Antibody Fv design against a Paenibacillus NIPSNAP domain-containing protein

The site on this Paenibacillus NIPSNAP domain-containing protein posed a problem of mixed chemistry. One helical stretch presented lysines and another presented acidic side chains, while nonpolar residues from helices, a strand and loops shared the same surface. An antibody Fv had to meet both kinds of charge and the oily groups at once. Structures and effects on binding alike are a prediction model's presumably reasonable guesses, not measurements.

Target sequence: MCKVFVEYTIDQENRLTYLYYMQKIIKQTGLELFEGTDQPGLFIEIWSDVNYTDYESMKIERLNPIKGSVWESFEDMILGGLSKLHIWHFSNPHTE

Starting Fv: VH: QVQLQQPGAELVMPGASVKLSCKASGYTFTDYNMHWVKQRPGEGLEWIGEIDPDNGKTNDNQKFKGKATLTVDKSSSTAYMQLSSLTSEDSAVYYCARAKLFLGFITYLDYWGQGTSVTVSS VL: DIQMTQSPSSLSASLGGKVTITCKASQDIRKYLAWYQHKPGKGPRLLIHYASHLQPGIPSRFSGSGSGRDYSFSISNLEPVDIATYYCLQNTYPYTFGAGTKLELK

Predicted starting complex, target first:
């Protein structure tokens, strides 16, 4: 079982626009989205069952979105820009 | 199950307009963008544009600017494309297709209507 | 706009055989490419998205690969139901299709 975690902070002025985009994505993909209880504007995306190859593709797109992508405008909404977007791939720990 | 229903054929006069329908069922209509595609007889497929049925915003192929207008009726789960100032070049099969996202960024057209054959009489 | 050069324009192959169709993009499309099957009187059917991801319910004898500008689609163990026209679609904005490949069985 594998998960991808994406973390960034959204400027408050962009919060409503950001949540509008994310609602469409959540409904189509089953992505889980959370905001920091003590850190308003800090968001974590959790993507389940994403293999490492697909994670590498996600990382490229999130850091370098193509024209027309739903992520194209994210740099403008993320506090500090895309250099402050962090993305990781996690799998179940091995016991060997 | 996801279905996109289109009328089978339309016979129209040159210079007229026609409004093509695409009735969606089996899913939440406002959650997925609707695309339109043209195929002239003996030719390949050509993308016309897309509409977000939640807010009515469109992304149109510039080639069809002024020719095709995309709209929706949320209450009937129906997408529409109006073709104006019809000429023989507009005689084609027109498909609607639902868009889905893979990994949140890869759009693909997963379900298609059977197409409406538009014939512009000469 | 991105041009998609699809080859060949037509194929003739034997039952049980294998065919390969290619699409070359005029620029890097980063695997934003899908393959469709189209039969007369029906809407296109999605086979493969994101260059290599098989759509659920599509038999594993269909496959796709490629990256950058160069993409391939193959059908192995050909069956009579595979008679159709096949299209690639690049799905960066604006979307463009290959010209199609008509498959016939000998």
């Amino acid at each position: 079982m594998c998960k991808v975690f994406v973390e960034y902070t959204i400027d408050q002025e962009n919060r409503l626009t950001y949540l509008y985009y994310m609602q469409k994505i959540i409904k189509q993909t089953g992505l889980e989205l959370f905001e920091g209880t003590d850190q308003p504007g800090l968001f974590i995306e959790i993507w389940s069952d994403v293999n490492y190859t697909d994670y590498e593709s996600m990382k490229i797109e999130r850091l370098n979105p193509i024209k027309g992508s739903v992520w194209e405008s994210f740099e403008d909404m993320i506090l500090g820009g895309l250099s402050k977007l962090h993305i990781w791939h996690f799998s179940n720990p091995h016991t060997e | 199950q996801v279905q996109l229903q289109q009328p089978g054929a339309e016979l129209v006069m040159p210079g007229a307009s026609v409004k093509l329908s695409c009735k969606a069922s089996g899913y939440t209509f406002t959650d997925y963008n609707m695309h339109w595609v043209k195929q002239r007889p003996g030719e390949g497929l050509e993308w016309i544009g897309e509409i977000d049925p939640d807010n009515g915003k469109t992304n149109d192929n510039q080639k069809f600017k002024g020719k095709a207008t995309l709209t929706v009726d949320k209450s009937s789960s129906t997408a529409y494309m109006q073709l104006s100032s019809l000429t023989s070049e507009d005689s084609a099969v027109y498909y609607c297709a639902r868009a889905k996202l893979f990994l949140g960024f890869i759009t693909y057209l997963d379900y298609w209507g059977q197409g409406t054959s538009v014939t512009v009489s000469s | 706009d991105i041009q998609m050069t699809q080859s060949p324009s037509s194929l003739s192959a034997s039952l049980g055989g294998k065919v390969t169709i290619t699409c070359k993009a005029s620029q890097d499309i980063r695997k934003y490419l899908a393959w469709y099957q189209h039969k007369p009187g029906k809407g296109p059917r999605l086979l493969i998205h994101y260059a290599s991801h098989l759509q659920p319910g599509i038999p594993s004898r269909f496959s796709g690969s490629g990256s950058g500008r160069d993409y391939s689609f193959s059908i192995s163990n050909l069956e009579p139901v595979d008679i159709a026209t096949y299209y690639c679609l690049q799905n960066t904005y604006p979307y463009t299709f290959g010209a199609g490949t008509k498959l016939e069985l000998k």

Residues were numbered sequentially along each chain, not by an antibody scheme. Each candidate was made from the incumbent, the best design so far, and compared with it.

1. VL Tyr32Arg, Thr92Ser and Tyr93Pro together scored about level with the starting Fv, which remained the incumbent. Arginine turned a hydrogen bond to target Glu61 into a salt bridge and still rested against target Ile66. VL Ser92 lost threonine's contact with that isoleucine, VL Pro93 lost a faint touch on target Gly68, and VH Leu101 gained target Ile25. Gains and losses may have cancelled.

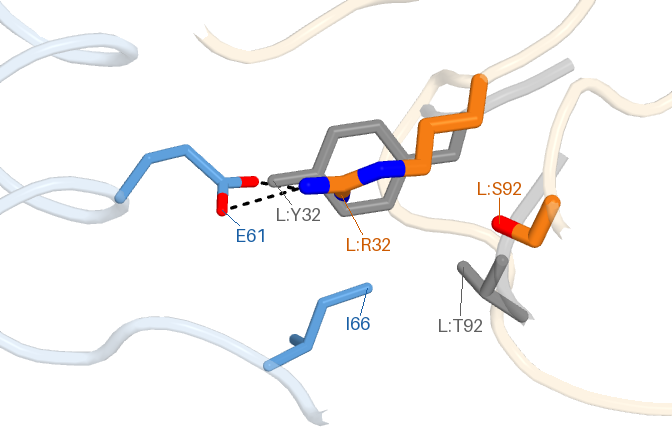
VL Tyr32Arg and Thr92Ser near target Glu61 and Ile66, with old side chains in gray, new ones in orange and target residues in blue. Throughout, dashed lines are the polar contacts of just the one model drawn; the text goes by what most predictions agree on, which may be fewer bonds.

2. The candidate with VH Tyr32Asn, Leu101Tyr and Phe105Arg was far inferior by the score. In the incumbent, VH Tyr32 and Leu101 lay against target Gln28, and VH Phe105 against target Ser57, Met58, Glu61 and Trp71. The mutant could not be placed reliably on the target, and the three changes could not be separated.

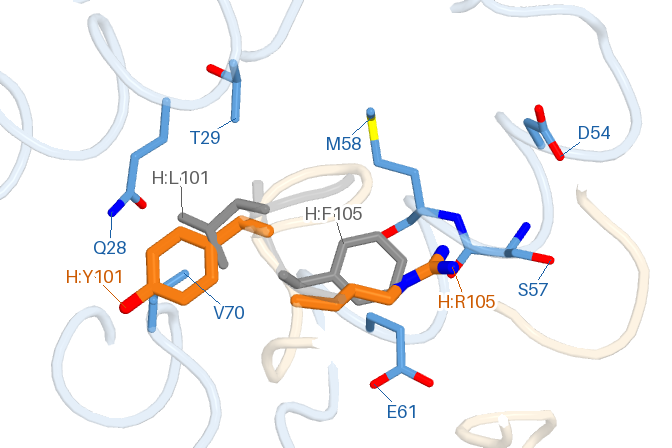
VH Phe105Arg and Leu101Tyr, with target Gln28, Met58, Glu61 and their neighbours.

3. VH Phe105Arg alone was also far inferior. This single CDR-H3 mutation was enough to leave the binding geometry uncertain. The phenyl ring had lain against target Met58 and Trp71, so a charged guanidinium probably cost too much to strip of water there, even with target Glu61 nearby.

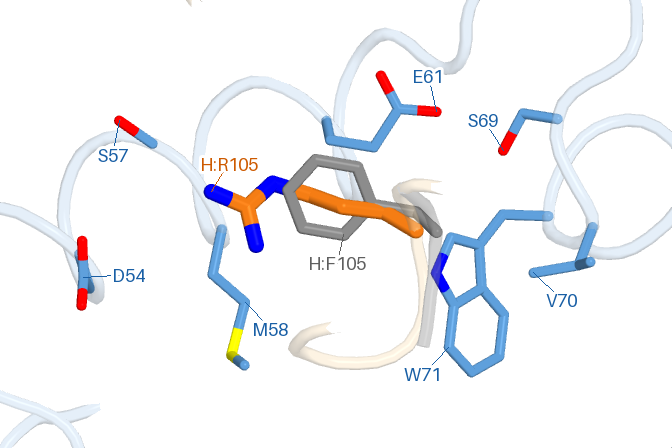
VH Phe105Arg among target residues including Ser57, Met58, Glu61 and Trp71.

4. VL Tyr32Ile left the score essentially unchanged and was not kept. Isoleucine preserved the packing against target Ile66 but could not hydrogen-bond to target Glu61, and VH Phe105 lost contact with target Ser57. The tyrosine's hydrogen bond appeared dispensable, perhaps because VL Arg30 already paired with the same glutamate.

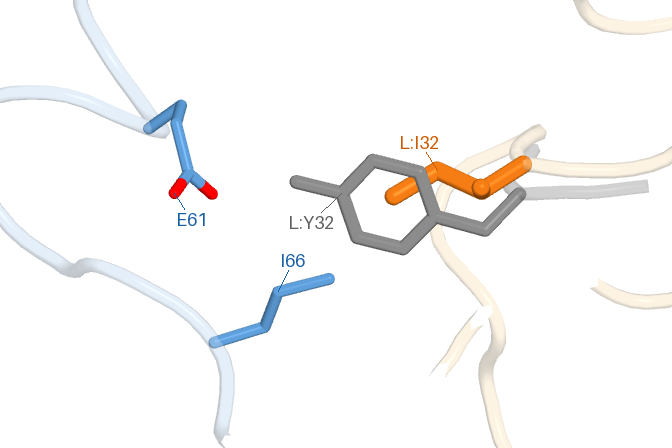
VL Tyr32Ile beside target Glu61 and Ile66.

5. Combining VH Ala99Ser with VL Tyr32Leu and Tyr93Leu produced a near tie, and the incumbent stayed. VL Leu32 retained target Ile66 without the bond to Glu61, while VL Leu93 grazed target Gly68 as tyrosine had. VH Ser99 lost a marginal contact with target Gln28, and VH Leu101 picked up target Ile25. An aliphatic residue again seemed acceptable at VL position 32.

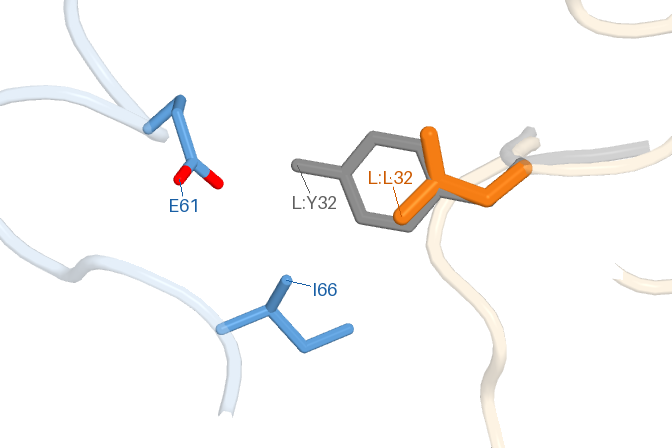
VL Tyr32Leu beside target Glu61 and Ile66.

6. VH Thr107Ala was superior by the score and became the incumbent. Neither residue made a lasting contact with the target. Elsewhere, VH Leu101 gained packing against target Val70, VL Tyr32 against target Glu61 and VL Tyr93 against target Gly68, while VH Leu103 lost target Val50 and VH Phe105 lost target Ser57. The benefit was presumably indirect: removing a beta-branched side chain may have let CDR-H3 settle differently.

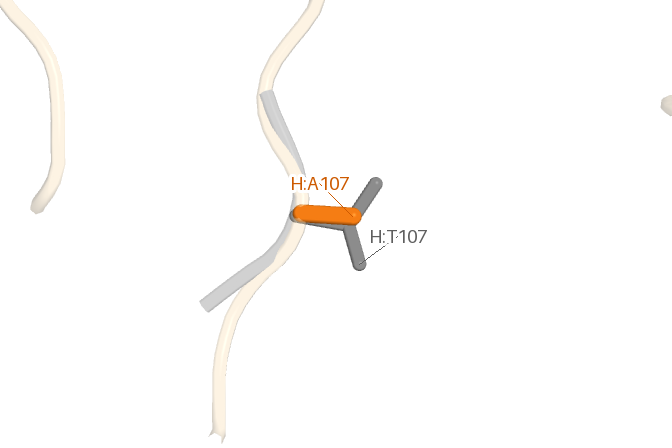
VH Thr107Ala, with no target residue near enough to be drawn.

7. With VH Tyr32Met, VH Gly104Ala and VL Tyr93Arg, the candidate was inferior to the incumbent. Methionine still met target Gln28. Alanine kept glycine's backbone hydrogen bond to target Trp71 and added packing against target Trp47 and Trp71, while arginine exchanged packing on target Gly68 for a bond to its backbone. However, VH Asp31 lost its salt bridge to target Lys27, and VH Leu101 its backbone bond to target Gln28. The added methyl may have displaced the loop, though it was never tested alone.

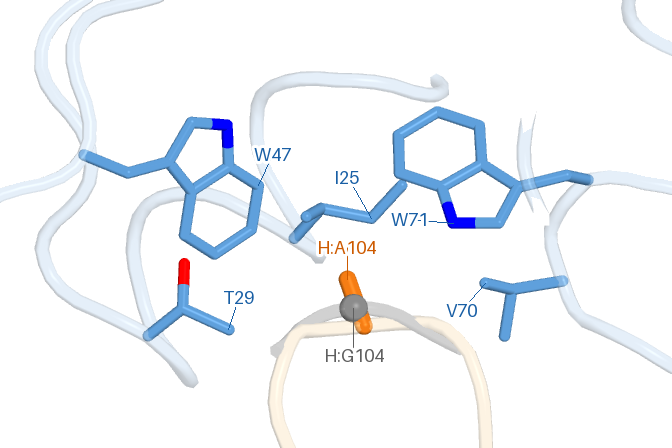
VH Gly104Ala with target Ile25, Thr29, Trp47, Val70 and Trp71.

8. VH Asp31Tyr, Tyr32Thr and Leu103Val gave a far inferior score. No dependable arrangement of the complex emerged. The mutations removed the carboxylate paired with target Lys27, removed the ring against target Gln28, and shortened the side chain reaching target Asp54 and Met58. Any of these could have contributed.

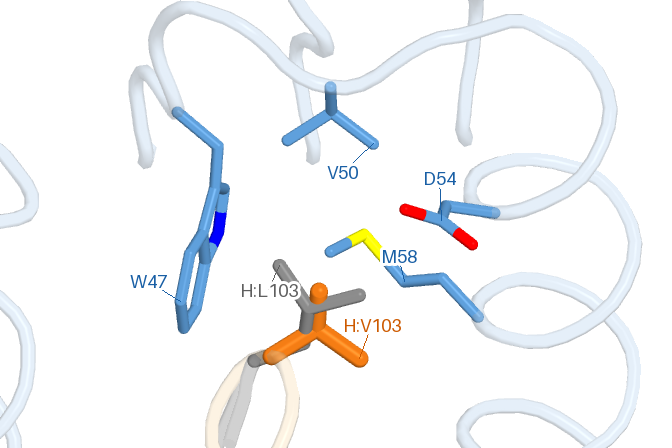
VH Leu103Val with target Trp47, Val50, Asp54 and Met58.

9. A candidate carrying VH Asp31Gly, VH Asp52Pro and VL Tyr32Glu was likewise far inferior. Its position on the target was too uncertain for contacts to be read. The aspartates had formed salt bridges with target Lys27 and Lys24, respectively, and the tyrosine had bonded to target Glu61. Removing acids beside lysines while adding one beside a glutamate plausibly spoiled the charge match on both helices.

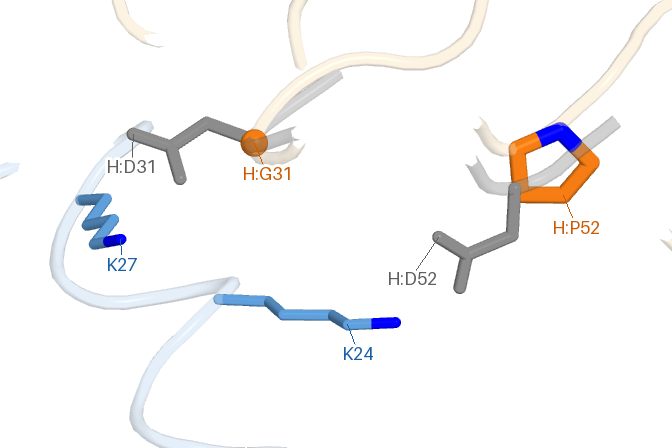
VH Asp31Gly and Asp52Pro with target Lys24 and Lys27.

10. VH Phe105Leu, VL Tyr32Arg and VL Asn91Leu proved far superior by the score, and all three were carried forward. VH Leu105 kept the ring's contacts with target Met58 and Glu61 and added Ser57, while VH Leu103 regained target Val50. VL Arg32 replaced a hydrogen bond to target Glu61 with a salt bridge and stayed against Ile66. VL position 91 had no persistent target contact before or after. Leucine may have fitted more easily than the ring, but this comparison could not divide the credit, and the same arginine had been part of a tie in candidate 1.

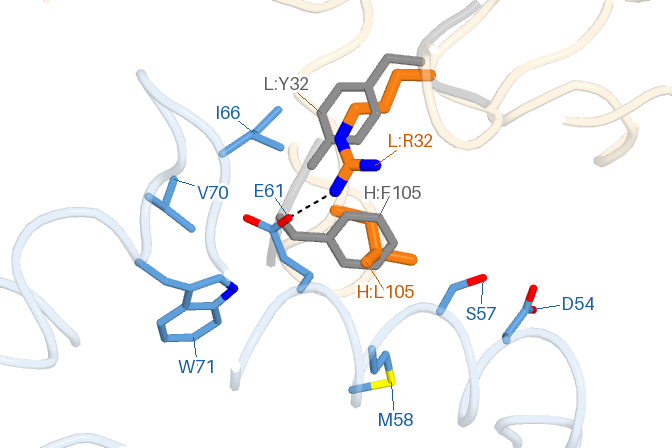
VH Phe105Leu and VL Tyr32Arg with target residues including Ser57, Met58, Glu61 and Ile66.

11. Introducing VH Thr30Ile, Ala99Val and Leu103Phe made the design far inferior to the new incumbent. The first two gave up glancing contacts with target Lys24 and Gln28. VH Phe103 kept target Asp54 and Met58 and reached Ser57, but lost Trp47 and Val50. VH Leu105 shifted from target Ser57 and Met58 to Trp71, and VH Leu101 lost target Ile25. New contacts from VH Ile106 to target Glu61 and VL Arg30 to target Ile66 did not compensate. Added bulk may have unseated CDR-H3.

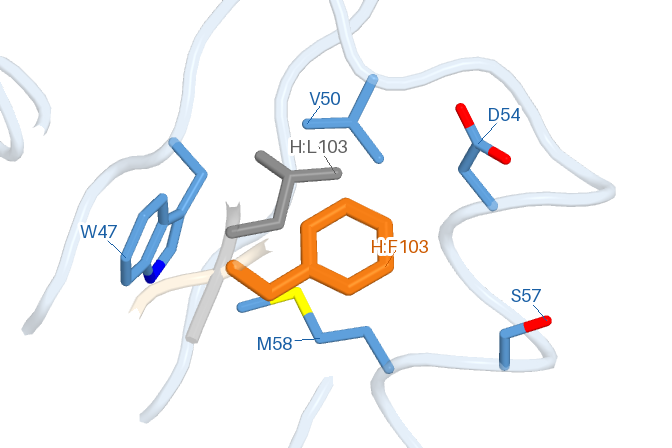
VH Leu103Phe with target Trp47, Val50, Asp54, Ser57 and Met58.

12. For VH Tyr32Trp, VH Ala99Val and VL Tyr50Arg, the score was again far inferior. Tryptophan still lay against target Gln28, but valine lost alanine's light touch there, and VH Leu101 lost its backbone bond to that residue. VL Arg50 kept the hydrogen bond to target Ser57 without tyrosine's packing, and VL Arg30 gained target Ile66. VH Ala99Val was shared with the preceding candidate, which made crowding at the base of CDR-H3 a possible but unproven cause.

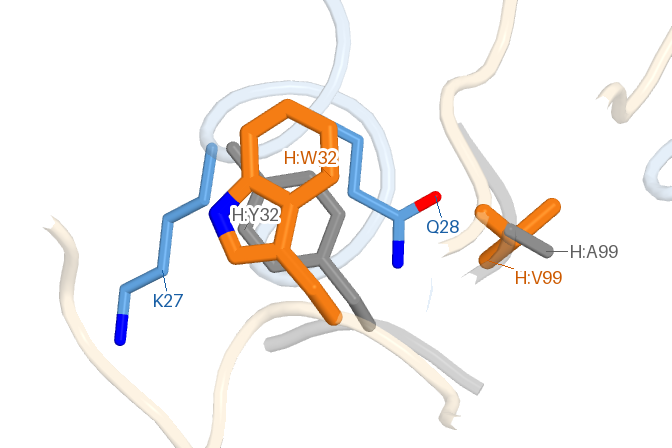
VH Tyr32Trp and Ala99Val near target Lys27 and Gln28.

13. VL Pro94Gln was on a par with the incumbent and was not adopted. Neither side chain engaged the target steadily, and CDR-L3 apparently did not depend on proline's rigidity here.

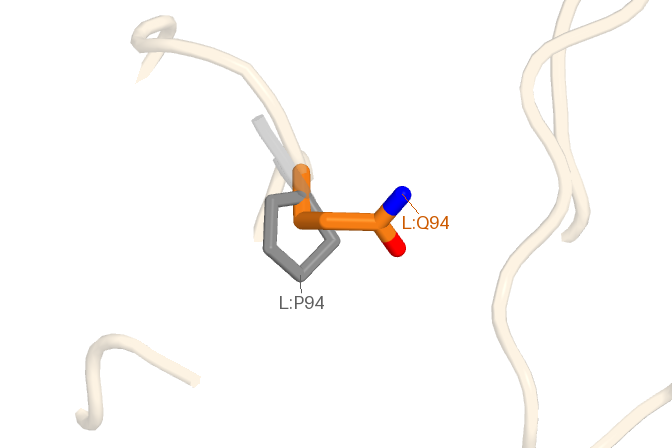
VL Pro94Gln, with no target residue within drawing range.

14. Together, VH Phe102Trp, VH Ala107Ser and VL Pro94Gln were superior by the score, and this candidate became the incumbent. Tryptophan packed against target Asp54, which phenylalanine had only brushed. The other two positions still lacked stable target contacts, while VL Arg30 gained packing against target Ile66 and VL Tyr93 against target Lys67. Since the glutamine had been neutral alone, the broader indole, an indirect effect of serine, or both were the likelier explanation.

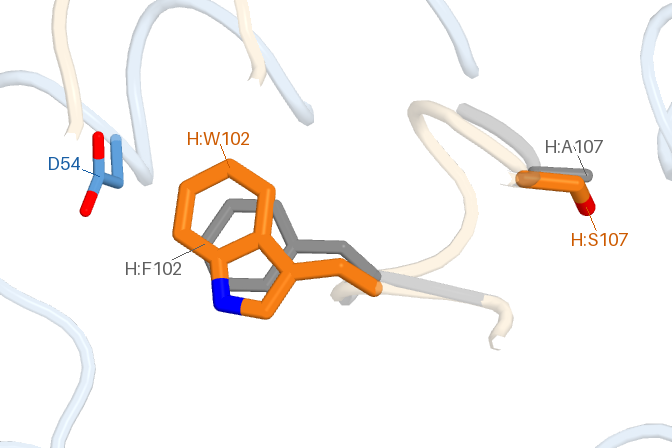
VH Phe102Trp and Ala107Ser, shown with target Asp54.

15. VH Ala99Gly, VH Leu103Arg and VL Arg30Lys yielded an inferior candidate. Glycine skimmed target Gln28 as alanine had. VH Arg103 kept target Val50 and Met58, formed a salt bridge with target Asp54 and bonded to the backbone of target Asp49, but lost Trp47. VL Lys30 lost both the salt bridge to target Glu61 and the bond to the Asn64 backbone, and scarcely reached Ile66. Packing also disappeared between VH Trp102 and target Asp54, and between VL Tyr50 and target Ser57. The new polar contacts seemingly did not repay these losses, and conserving charge did not conserve arginine's interactions.

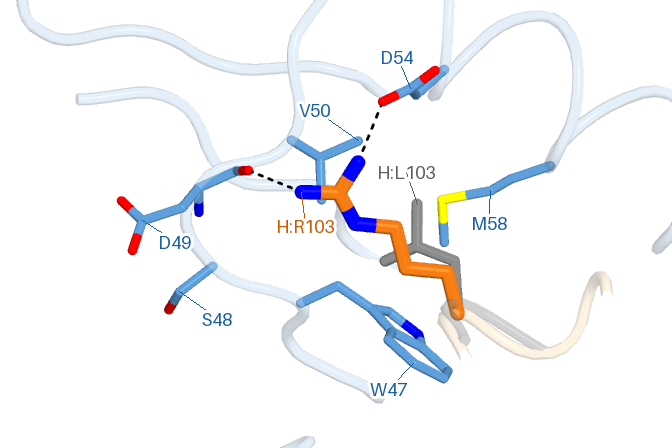
VH Leu103Arg with target Trp47, Ser48, Asp49, Val50, Asp54 and Met58.

16. The single reversion VH Leu105Phe was far inferior by the score. Phenylalanine touched the same target residues as leucine: Ser57, Met58 and Glu61. Yet VH Leu101 lost its backbone bond to target Gln28, and VH Leu103 lost target Trp47. This isolated the preference for leucine in this background, and suggested that the larger ring fitted only at its neighbours' expense.

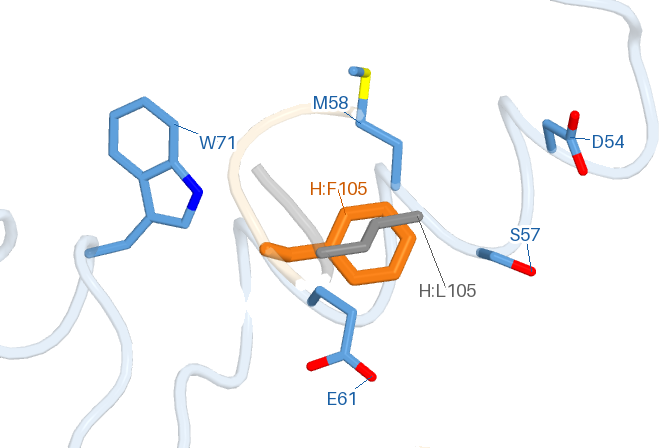
VH Leu105Phe with target Asp54, Ser57, Met58, Glu61 and Trp71.

17. The combination of VH Asp54Glu, Leu101Glu and Leu105Ser came out far inferior. VH Glu54 merely rested against target Tyr20, whereas aspartate had hydrogen-bonded to it and paired with target Lys24. VH Glu101 kept the backbone bond to target Gln28 but lost packing against Ile25, Gln28, Thr29 and Val70. VH Ser105 left target Ser57, Met58 and Glu61 to touch and hydrogen-bond to Trp71. VH Gly104 lost its own bond to that tryptophan, and VH Leu103 lost target Asp54. Replacing two leucines with polar residues probably undermined the nonpolar core, though the lost salt bridge may also have mattered.

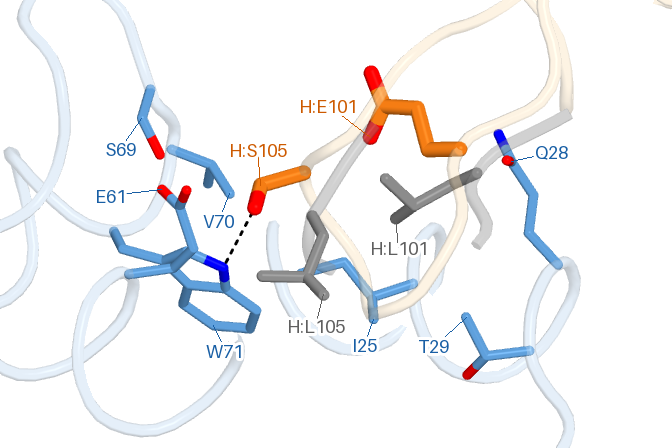
VH Leu101Glu and Leu105Ser with target residues including Ile25, Gln28, Glu61 and Trp71.

18. VL Tyr93Asp made no appreciable difference to the score, so the incumbent stood. Tyrosine had lain against target Lys67 and Gly68. Aspartate lost the glycine contact but kept the lysine and formed a salt bridge with it. The ion pair perhaps only offset the cost of desolvation and reduced packing.

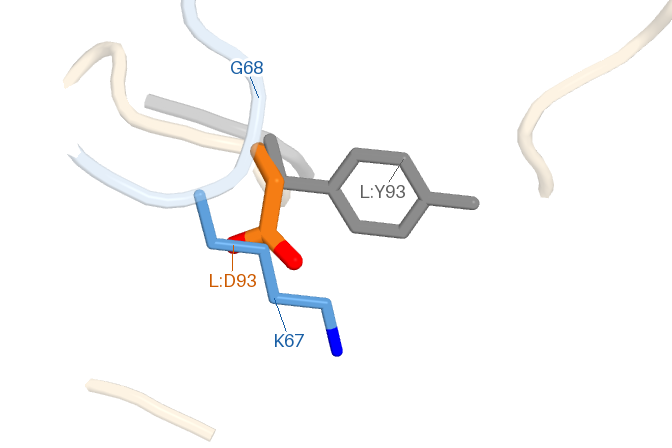
VL Tyr93Asp beside target Lys67 and Gly68.

The best design overall was candidate 14, which was far superior to the start by the score and had a confidently predicted interface. It carried VH Phe102Trp, Phe105Leu and Thr107Ser, with VL Tyr32Arg, Asn91Leu and Pro94Gln.

Final Fv: VH: QVQLQQPGAELVMPGASVKLSCKASGYTFTDYNMHWVKQRPGEGLEWIGEIDPDNGKTNDNQKFKGKATLTVDKSSSTAYMQLSSLTSEDSAVYYCARAKLWLGLISYLDYWGQGTSVTVSS VL: DIQMTQSPSSLSASLGGKVTITCKASQDIRKRLAWYQHKPGKGPRLLIHYASHLQPGIPSRFSGSGSGRDYSFSISNLEPVDIATYYCLQLTYQYTFGAGTKLELK

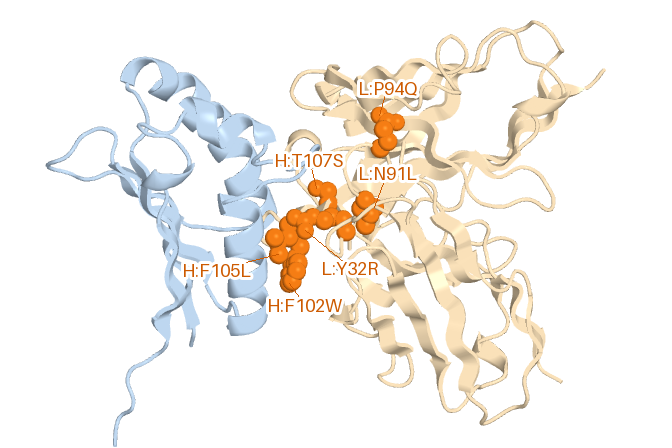
The whole final complex, with the target in pale blue, the Fv in pale orange and side chains that differ from the start as orange spheres.

For this target, the predictions favored a CDR-H3 core of medium-sized aliphatic side chains: VH Leu101 against target Ile25, Gln28, Thr29 and Val70, VH Leu103 against target Trp47, Val50, Asp54 and Met58, and VH Leu105 against target Ser57, Met58 and Glu61. The evidence was most direct for VH Leu105. Backbone hydrogen bonds from VH Leu101 to target Gln28 and from VH Gly104 to target Trp71 accompanied this packing, with VH Trp102 lying against target Asp54.

Around that core, they favored complementary charge: VH Asp31, Asp52 and Asp54 facing target Lys27 and Lys24, and VL Arg30 and Arg32 facing target Glu61 while covering Ile66. VL Tyr50 and His53 supplied hydrogen bonds to target Ser57 and Asp54. VL positions 93 and 94 tolerated substitution, as did VL position 32 in the starting background.

The predictions disfavored arginine at VH position 105 and, in the improved background, phenylalanine. On the weaker evidence of combined mutations, they also argued against enlarging VH Gly104, placing valine at VH position 99, replacing VH Leu101, VH Leu103 or VL Arg30, and removing the acids opposite the target's lysines.